Fitting a Helical Minibinder to a Bacterial Glyoxalase-Like Protein

A surface that mixes exposed rings with acidic groups poses two chemical problems at once. A binder must cover the nonpolar faces without crowding them, and it must offer partners to the polar groups from which it displaces water. The site considered here, on a bacterial glyoxalase-like domain-containing protein, presented such a mixture across its strands and loops.

The target sequence was: MPTHNQIDLVEFPVADDRGLRGARAFYESAFDWTFTDYGEYLDTSDSGTVAGFNAVADDHRQTMPMVVIYVDDLEAARSRVTDAGGTVLHDIYAFPGGRRFHFADPAGNELAVWSA

The starting minibinder, 94 residues long, was: SSEEEYQEIIKEVIKEFFRSPEGKEKLEELKEKGLADVEYLAGMTPEQWSELAEEMGKNLDVNAGVMIAIESFMIRNPKAAAEIIKSALEEVEQ

Folding the sequences together gives this model.
Amino acid sequence: MPTHNQIDLVEFPVADDRGLRGARAFYESAFDWTFTDYGEYLDTSDSGTVAGFNAVADDHRQTMPMVVIYVDDLEAARSRVTDAGGTVLHDIYAFPGGRRFHFADPAGNELAVWSA
Amino acid sequence: SSEEEYQEIIKEVIKEFFRSPEGKEKLEELKEKGLADVEYLAGMTPEQWSELAEEMGKNLDVNAGVMIAIESFMIRNPKAAAEIIKSALEEVEQ
């Protein structure tokens, strides 16, 4: 189980299947990473953390690599983010097995937060 | 990687689900209703595929991105997904 208030993974956006294959070839060649291929998503733990390359088309797609934080209570986290000066970019939405939202921190970085 | 390779990886995730307690209950339900077949599964709506993907994601230790990709695959390729599920169910019952 992921840990409350900790980084769970880094998610890299990729535009399409060609981009996924290109990213795989690049990181394999440059850094010797190995991948598990789920079609529109590549997963690797050889980066020193859990990293995923996401080509799934959806309306919540980020434009840059994104840190994803796990929390026990997603609504509470959303309130704490906004109270601390963050801005919700994509409000809570469901995915299979959980929910998440995206926010901008005060420096303008986009992150996601998820819960089961 | 090739379409066959990632579909085999997806099948392994599906098998893990149907070996779980919740997946076994779902399998028994489908069999009792005569719905464990490719024609029924391939005809499922996007909402029905999302419900299955949610059950899988709640009952498996796989990350969000993996489940989002599997859901997307099943919705976009319902016939292939149905055949993978049918193959997975046959292997689980061996």
């Amino acid at each position: 189980m992921p840990t409350h208030n900790q980084i769970d993974l880094v998610e890299f956006p990729v535009a399409d299947d060609r981009g996924l294959r290109g990213a795989r070839a690049f990181y394999e060649s440059a850094f010797d990473w190995t991948f598990t291929d789920y079609g529109e998503y590549l997963d690797t733990s050889d980066s020193g953390t859990v990293a995923g390359f996401n080509a799934v088309a959806d309306d919540h797609r980020q434009t840059m690599p994104m840190v994803v934080i796990y929390v026990d209570d997603l609504e509470a986290a959303r309130s704490r983010v906004t109270d601390a000066g963050g801005t919700v970019l994509h409000d809570i939405y469901a995915f299979p097995g959980g929910r998440r939202f995206h926010f901008a921190d005060p420096a303008g970085n986009e992150l996601a937060v998820w819960s089961a | 990687s090739s379409e066959e390779e990632y579909q085999e990886i997806i099948k392994e995730v599906i098998k893990e689900f149907f070996r779980s307690p919740e997946g076994k209950e779902k399998l028994e339900e489908l069999k009792e209703k005569g719905l464990a077949d490719v024609e029924y599964l391939a005809g499922m709506t996007p909402e029905q595929w999302s419900e299955l993907a949610e059950e899988m994601g709640k009952n498996l230790d796989v990350n969000a991105g993996v489940m989002i990709a599997i859901e997307s695959f099943m919705i976009r390729n319902p016939k292939a997904a149905a055949e993978i599920i049918k193959s997975a169910l046959e292997e689980v019952e061996q």

All structures and binding outcomes came from computed models of the complex, and none was measured. Each round altered the working design, meaning the best binder up to that point, and every substitution was made in the binder.

The first round made Met67Tyr, after which predicted binding was greatly reduced. Met67, in helix 5, had rested against Pro96 in a target loop, and the variant could not be placed reliably on the target. A flexible methionine can mould itself to a proline ring, whereas the broad, rigid tyrosine probably could not fit the same space.

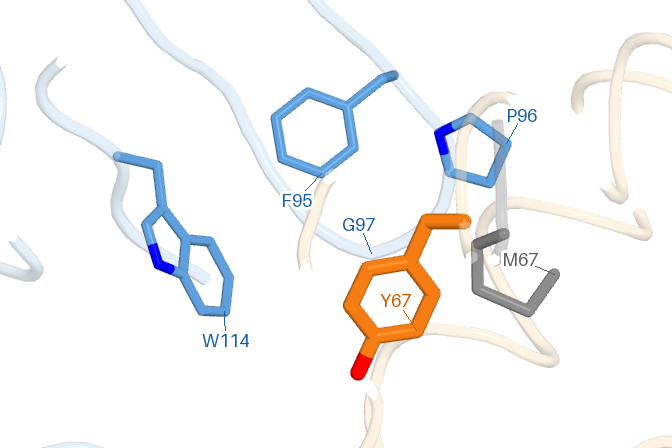
Met67Tyr is shown with target Phe95, Pro96, Gly97 and Trp114, with the old side chain in gray, the new one in orange and target residues in blue. Throughout, dashed lines are the polar contacts of just the one model drawn; the discussion ignores those that don't recur across predictions.

With Gly57Asn, the binder was predicted to hold the target far less firmly. Gly57, in helix 4, had only grazed target Pro96 and Gly97, and no dependable complex emerged with asparagine. The absence of a side chain may have been what let the helix approach this loop.

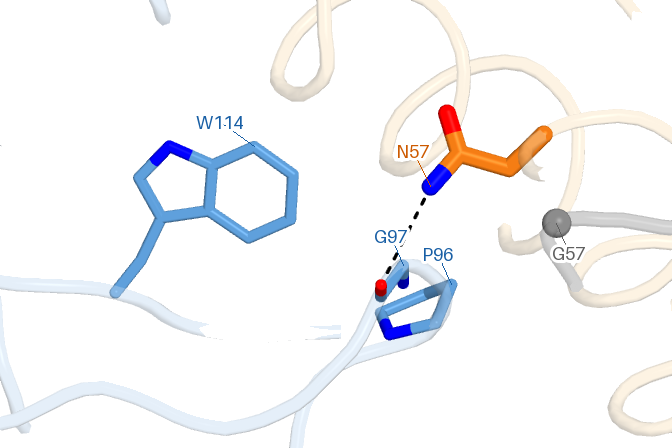
Gly57Asn is shown beside target Pro96, Gly97 and Trp114.

For Arg76Tyr, in the third round, the computed verdict was much weaker binding. Arg76, in helix 5, had formed a salt bridge with target Glu40. The variant's position was uncertain, but a neutral phenol cannot supply the charge that pairs with a carboxylate, which plausibly explained the loss.

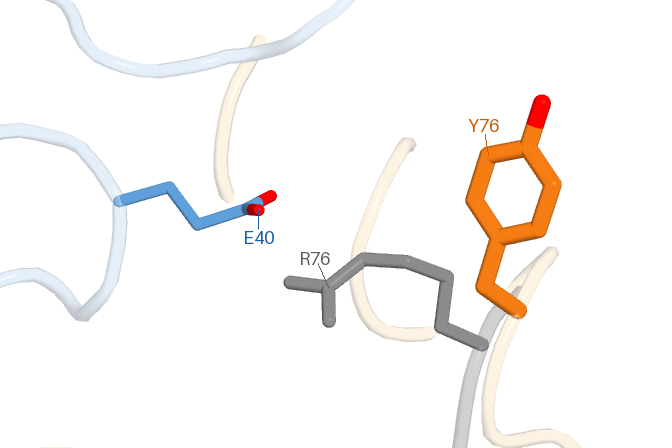
Arg76Tyr is shown with target Glu40.

Compared with the working design, the binder carrying Glu71Val showed a large loss of predicted affinity. Glu71, in helix 5, had lain against target Pro96, and the valine variant gave no trustworthy binding mode. Glutamate can use its methylene groups for packing, and the short, branched valine may have been unable to reproduce that fit.

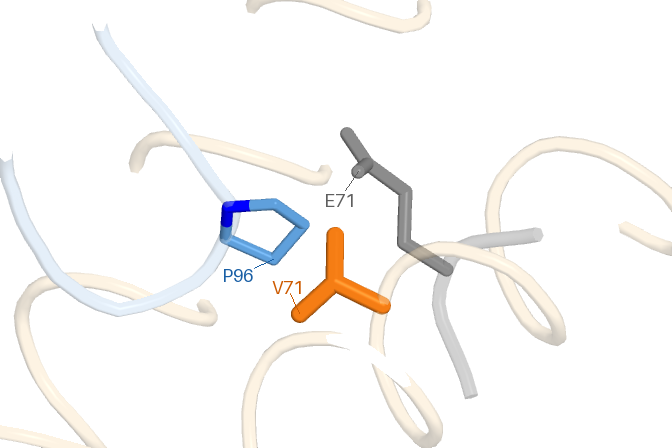
Glu71Val is shown with target Pro96.

Once Ile9Leu and Ala64Met were introduced together, binding was expected to decrease. Ile9, in helix 1, had contacted target Thr36, Asp37 and Tyr38, while Ala64, in helix 5, had touched target Phe95. One substitution moved a branch point and the other added length, but with no reliable structure and neither tested alone, the loss could not be assigned.

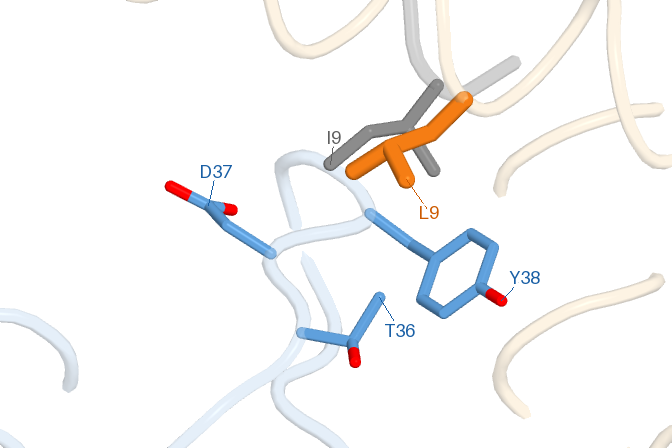
Ile9Leu is shown beside target Thr36, Asp37 and Tyr38.

After Val66Phe, in the sixth round, modelled binding was sharply reduced. Val66, in helix 5, had nestled against target Tyr38 and Tyr41, and the variant found no convincing placement. Aromatic neighbors do not guarantee room for another ring, and phenylalanine probably overfilled a space suited to valine.

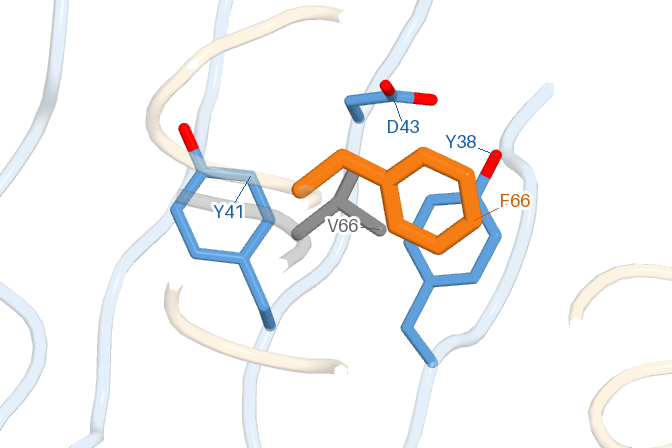
Val66Phe is shown with target Tyr38, Tyr41 and Asp43.

With Tyr6Arg, the binder was predicted to grip the target less firmly. In helix 1, arginine lay along target Asp37, Tyr38 and Gly39 as tyrosine had, and it added a salt bridge to Asp37. Elsewhere, binder Asn63 lost its hydrogen bond to target Asp43 and met target Leu9, while binder Ala69 shifted from target Tyr41 to Tyr38, which binder Ile70 also reached. The new charge pair apparently did not compensate for the missing ring or these rearrangements.

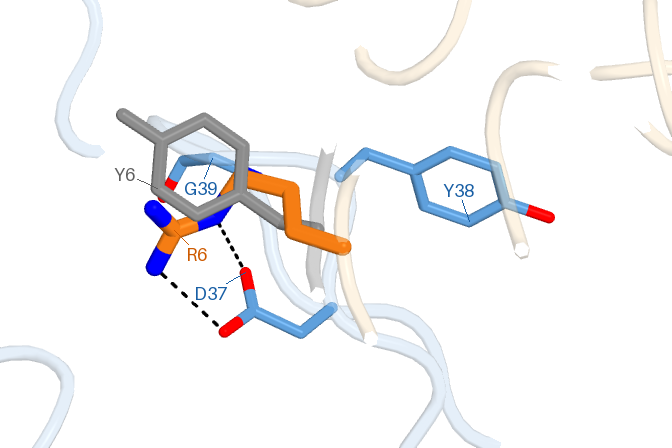
Tyr6Arg is shown beside target Asp37, Tyr38 and Gly39.

For Val13Phe combined with Glu54Asp, the computed verdict was weaker binding. Val13, in helix 1, had lightly brushed target Tyr38, and Glu54, in helix 4, had just reached target Pro96 and Gly97. The variant could not be modelled with confidence, so the contacts did not reveal which substitution was responsible.

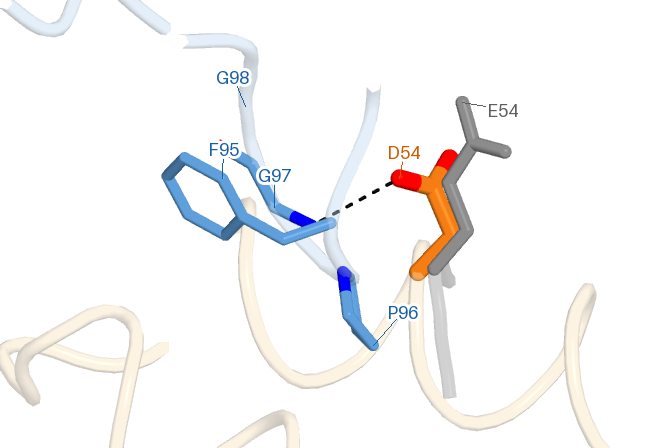
Glu54Asp is shown with target Phe95, Pro96, Gly97 and Gly98.

Relative to the working design, the binder carrying Ala53Phe showed a steep loss of predicted affinity. The methyl group of Ala53, in helix 4, had sat against target Pro96, and no credible complex was obtained with phenylalanine. As at binder position 57, added bulk probably held the helix away from the loop.

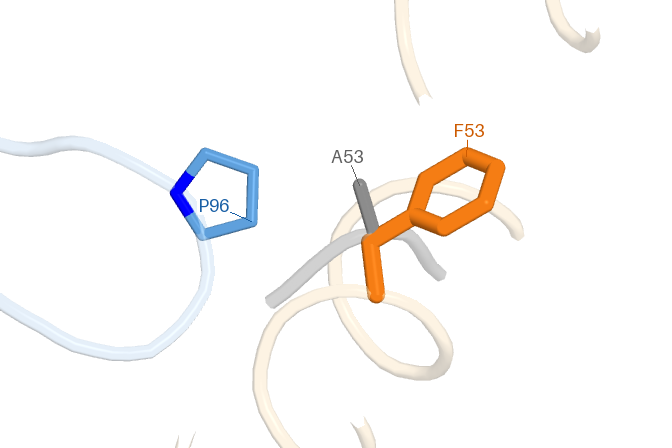
Ala53Phe is shown with target Pro96.

Once Arg76Ile was introduced in the tenth round, binding was expected to fall greatly. Isoleucine could not replace the salt bridge to target Glu40, and the variant had no well-defined placement. An aromatic and an aliphatic residue had now both fared poorly here, suggesting that the positive charge mattered.

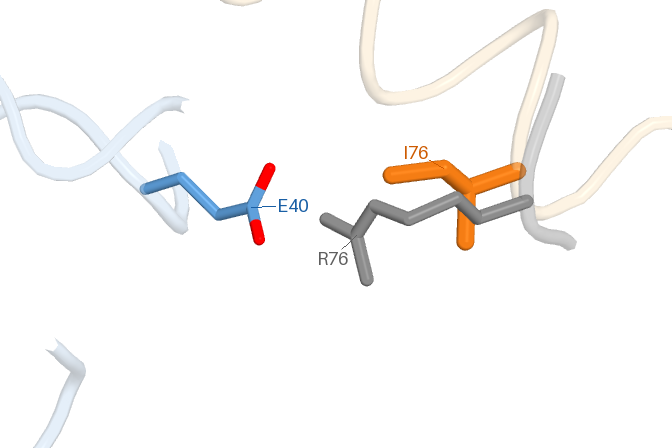
Arg76Ile is shown with target Glu40.

After Glu71Phe, predicted binding was reduced, though less severely than with valine. A phenyl ring might in principle have taken over the glutamate's contact with target Pro96, but no reliable model supported this. Greater hydrophobicity seemed a poor replacement for a flexible, polar side chain here. The starting sequence remained the working design.

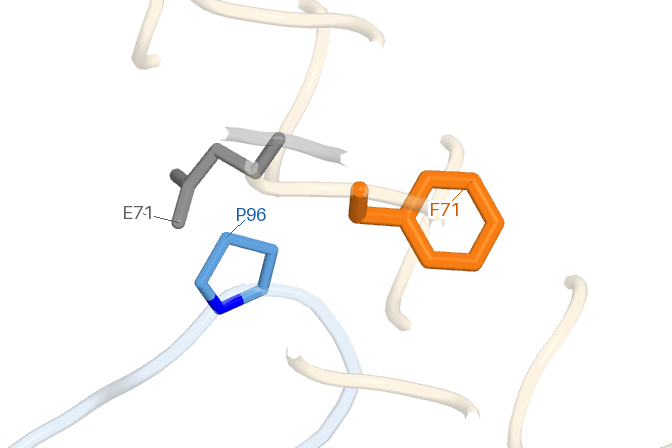
Glu71Phe is shown with target Pro96.

With Glu54Asp alone, the binder was predicted to hold the target more firmly. Where glutamate had merely skimmed the loop, aspartate formed a hydrogen bond to the backbone of target Gly97, probably because the shorter chain positioned its carboxylate better. Binder Asn63 also gained contact with target Leu9, while binder Ala69 lost contact with target Tyr41. The result implicated Val13Phe, alone or through the combination, in the eighth round's loss. Glu54Asp was carried forward.

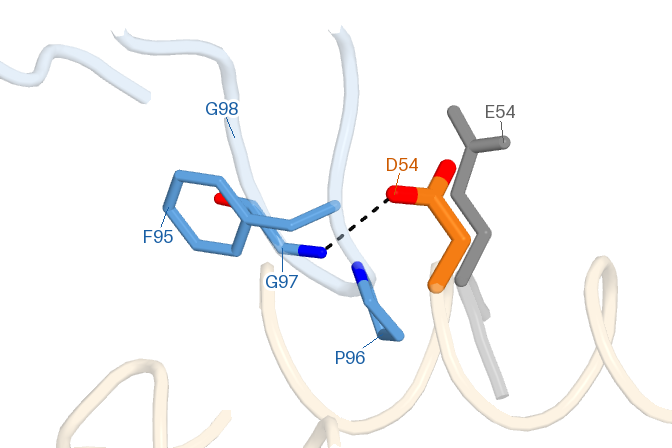
Glu54Asp is shown beside target Phe95, Pro96, Gly97 and Gly98.

For Ala64Pro together with Arg76Lys, the computed verdict was stronger binding. Pro64 kept alanine's contact with target Phe95 and also reached target Trp114, Lys76 preserved the salt bridge to target Glu40, and binder Ile68 gained contact with target Pro96. Proline is often tolerated near the start of a helix, and its ring packs well against aromatic faces. That offered a plausible explanation, although neither substitution was tested separately. Both entered the working design.

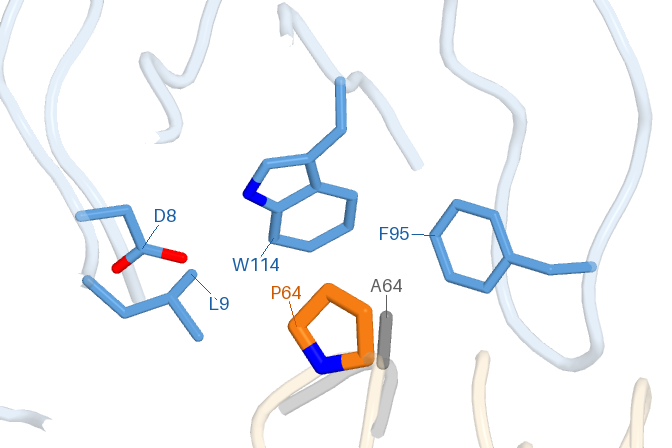
Ala64Pro is shown with target Asp8, Leu9, Phe95 and Trp114.

Compared with this working design, the binder carrying Pro64Tyr showed essentially no change in predicted affinity. Tyrosine still touched target Phe95 but exchanged Trp114 for Glu11 and Arg100. Binder Ala69 gained contact with target Tyr38, whereas binder Asn63 lost its hydrogen bond and packing with target Tyr41, and binder Ile68 left target Phe95. The gains and losses apparently balanced, and proline was retained.

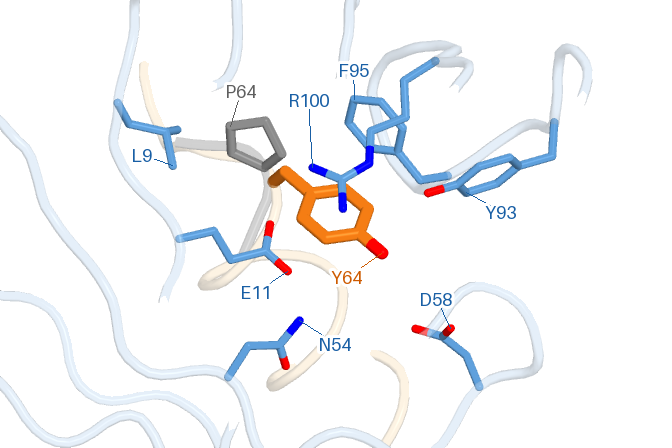
Pro64Tyr is shown among target residues including Glu11, Tyr93, Phe95 and Arg100.

Once Ile68Thr was introduced, binding was expected to stay about level. Ile68, in helix 5, had spanned target Val56, Phe95 and Pro96, but the smaller threonine reached only Val56. The lost contacts may have mattered little because other binder residues already covered both rings. Isoleucine stayed in the working design.

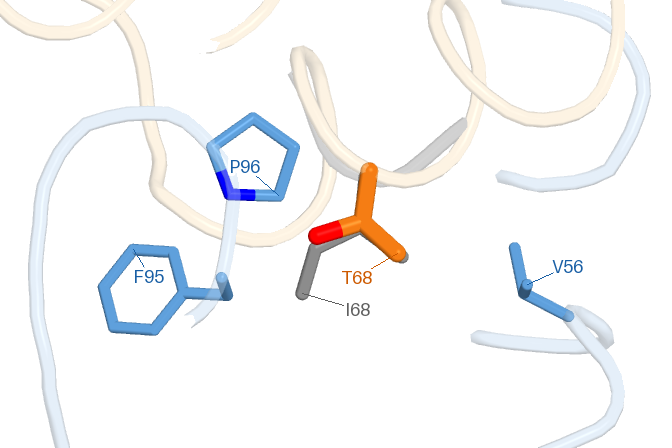
Ile68Thr is shown with target Val56, Phe95 and Pro96.

After Ile9Ser, predicted binding improved. Isoleucine had leaned on target Thr36, Asp37 and Tyr38, whereas serine kept the Tyr38 contact and formed a hydrogen bond to the backbone of Asp37. Binder Glu5 gained a salt bridge with target Arg24, although it also came against the like-charged target Asp37. A small hydroxyl-bearing side chain probably suited the loop's exposed backbone better than a hydrocarbon did. Ile9Ser was carried forward.

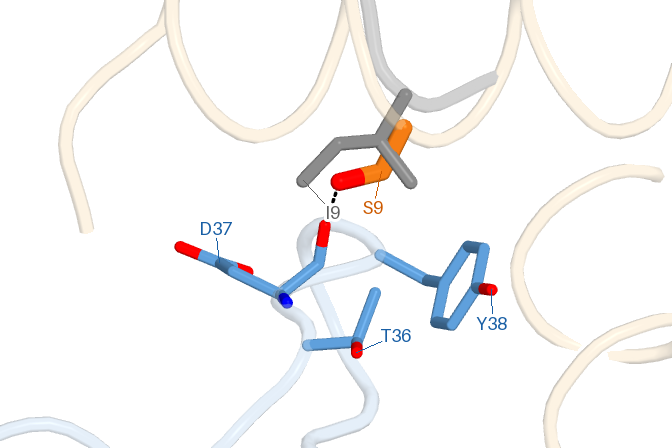
Ile9Ser is shown beside target Thr36, Asp37 and Tyr38.

With Tyr6Arg made in this newer background, the binder was predicted to hold the target less firmly. Arginine again kept the contacts with target Asp37, Tyr38 and Gly39 and added a salt bridge to Asp37, while binder Glu5 lost both its packing and its like-charge encounter with that residue. The contacts did not readily explain the decline, but its occurrence in two backgrounds suggested that the flat tyrosine ring fitted this loop better. Tyr6 was retained.

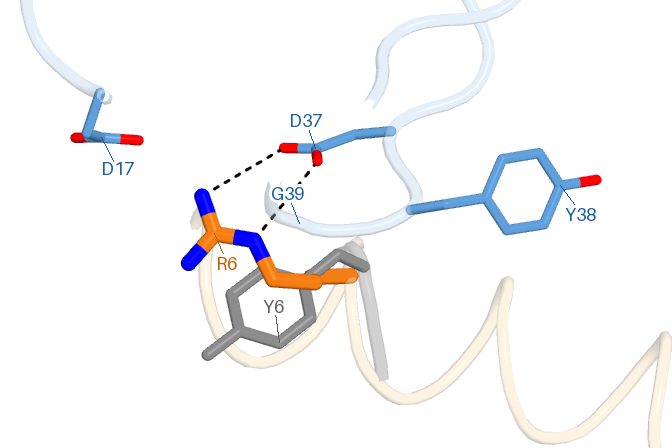
Tyr6Arg is shown with target Asp17, Asp37, Tyr38 and Gly39.

The best design overall came from the sixteenth round. It carried Ile9Ser, Glu54Asp, Ala64Pro and Arg76Lys, its interface was modelled with confidence, and its predicted binding was far better than that of the starting design.

Its sequence was: SSEEEYQESIKEVIKEFFRSPEGKEKLEELKEKGLADVEYLAGMTPEQWSELADEMGKNLDVNPGVMIAIESFMIKNPKAAAEIIKSALEEVEQ

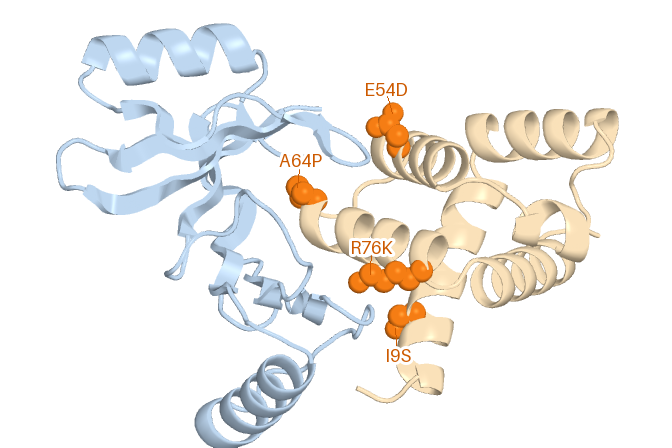
The whole final complex is shown with the target in pale blue, the binder in pale orange and the side chains that differ from the start as orange spheres.

Taken together, the predictions favored a binder that fitted closely around two target patches. At the patch running from target Asp37 to Asp43, they favored tyrosine at binder position 6, a small hydrogen-bonding residue at 9, a compact nonpolar residue at 66, and a positive charge at 76 to pair with target Glu40. Binder Asn63 and Ser72 supplied further hydrogen bonds there.

At the patch formed by target Phe95, Pro96, Gly97 and Trp114, they favored very small residues at binder positions 53 and 57, aspartate at 54 to engage the backbone, and flexible methionine and glutamate at 67 and 71. Position 64 accepted either proline or tyrosine, and position 68 either isoleucine or threonine. The predictions disfavored aromatic rings at 53, 66 and 67, added bulk at 57 and possibly 13, hydrophobic replacements at 71, neutral residues at 76, and giving up the ring at 6 for an extra salt bridge.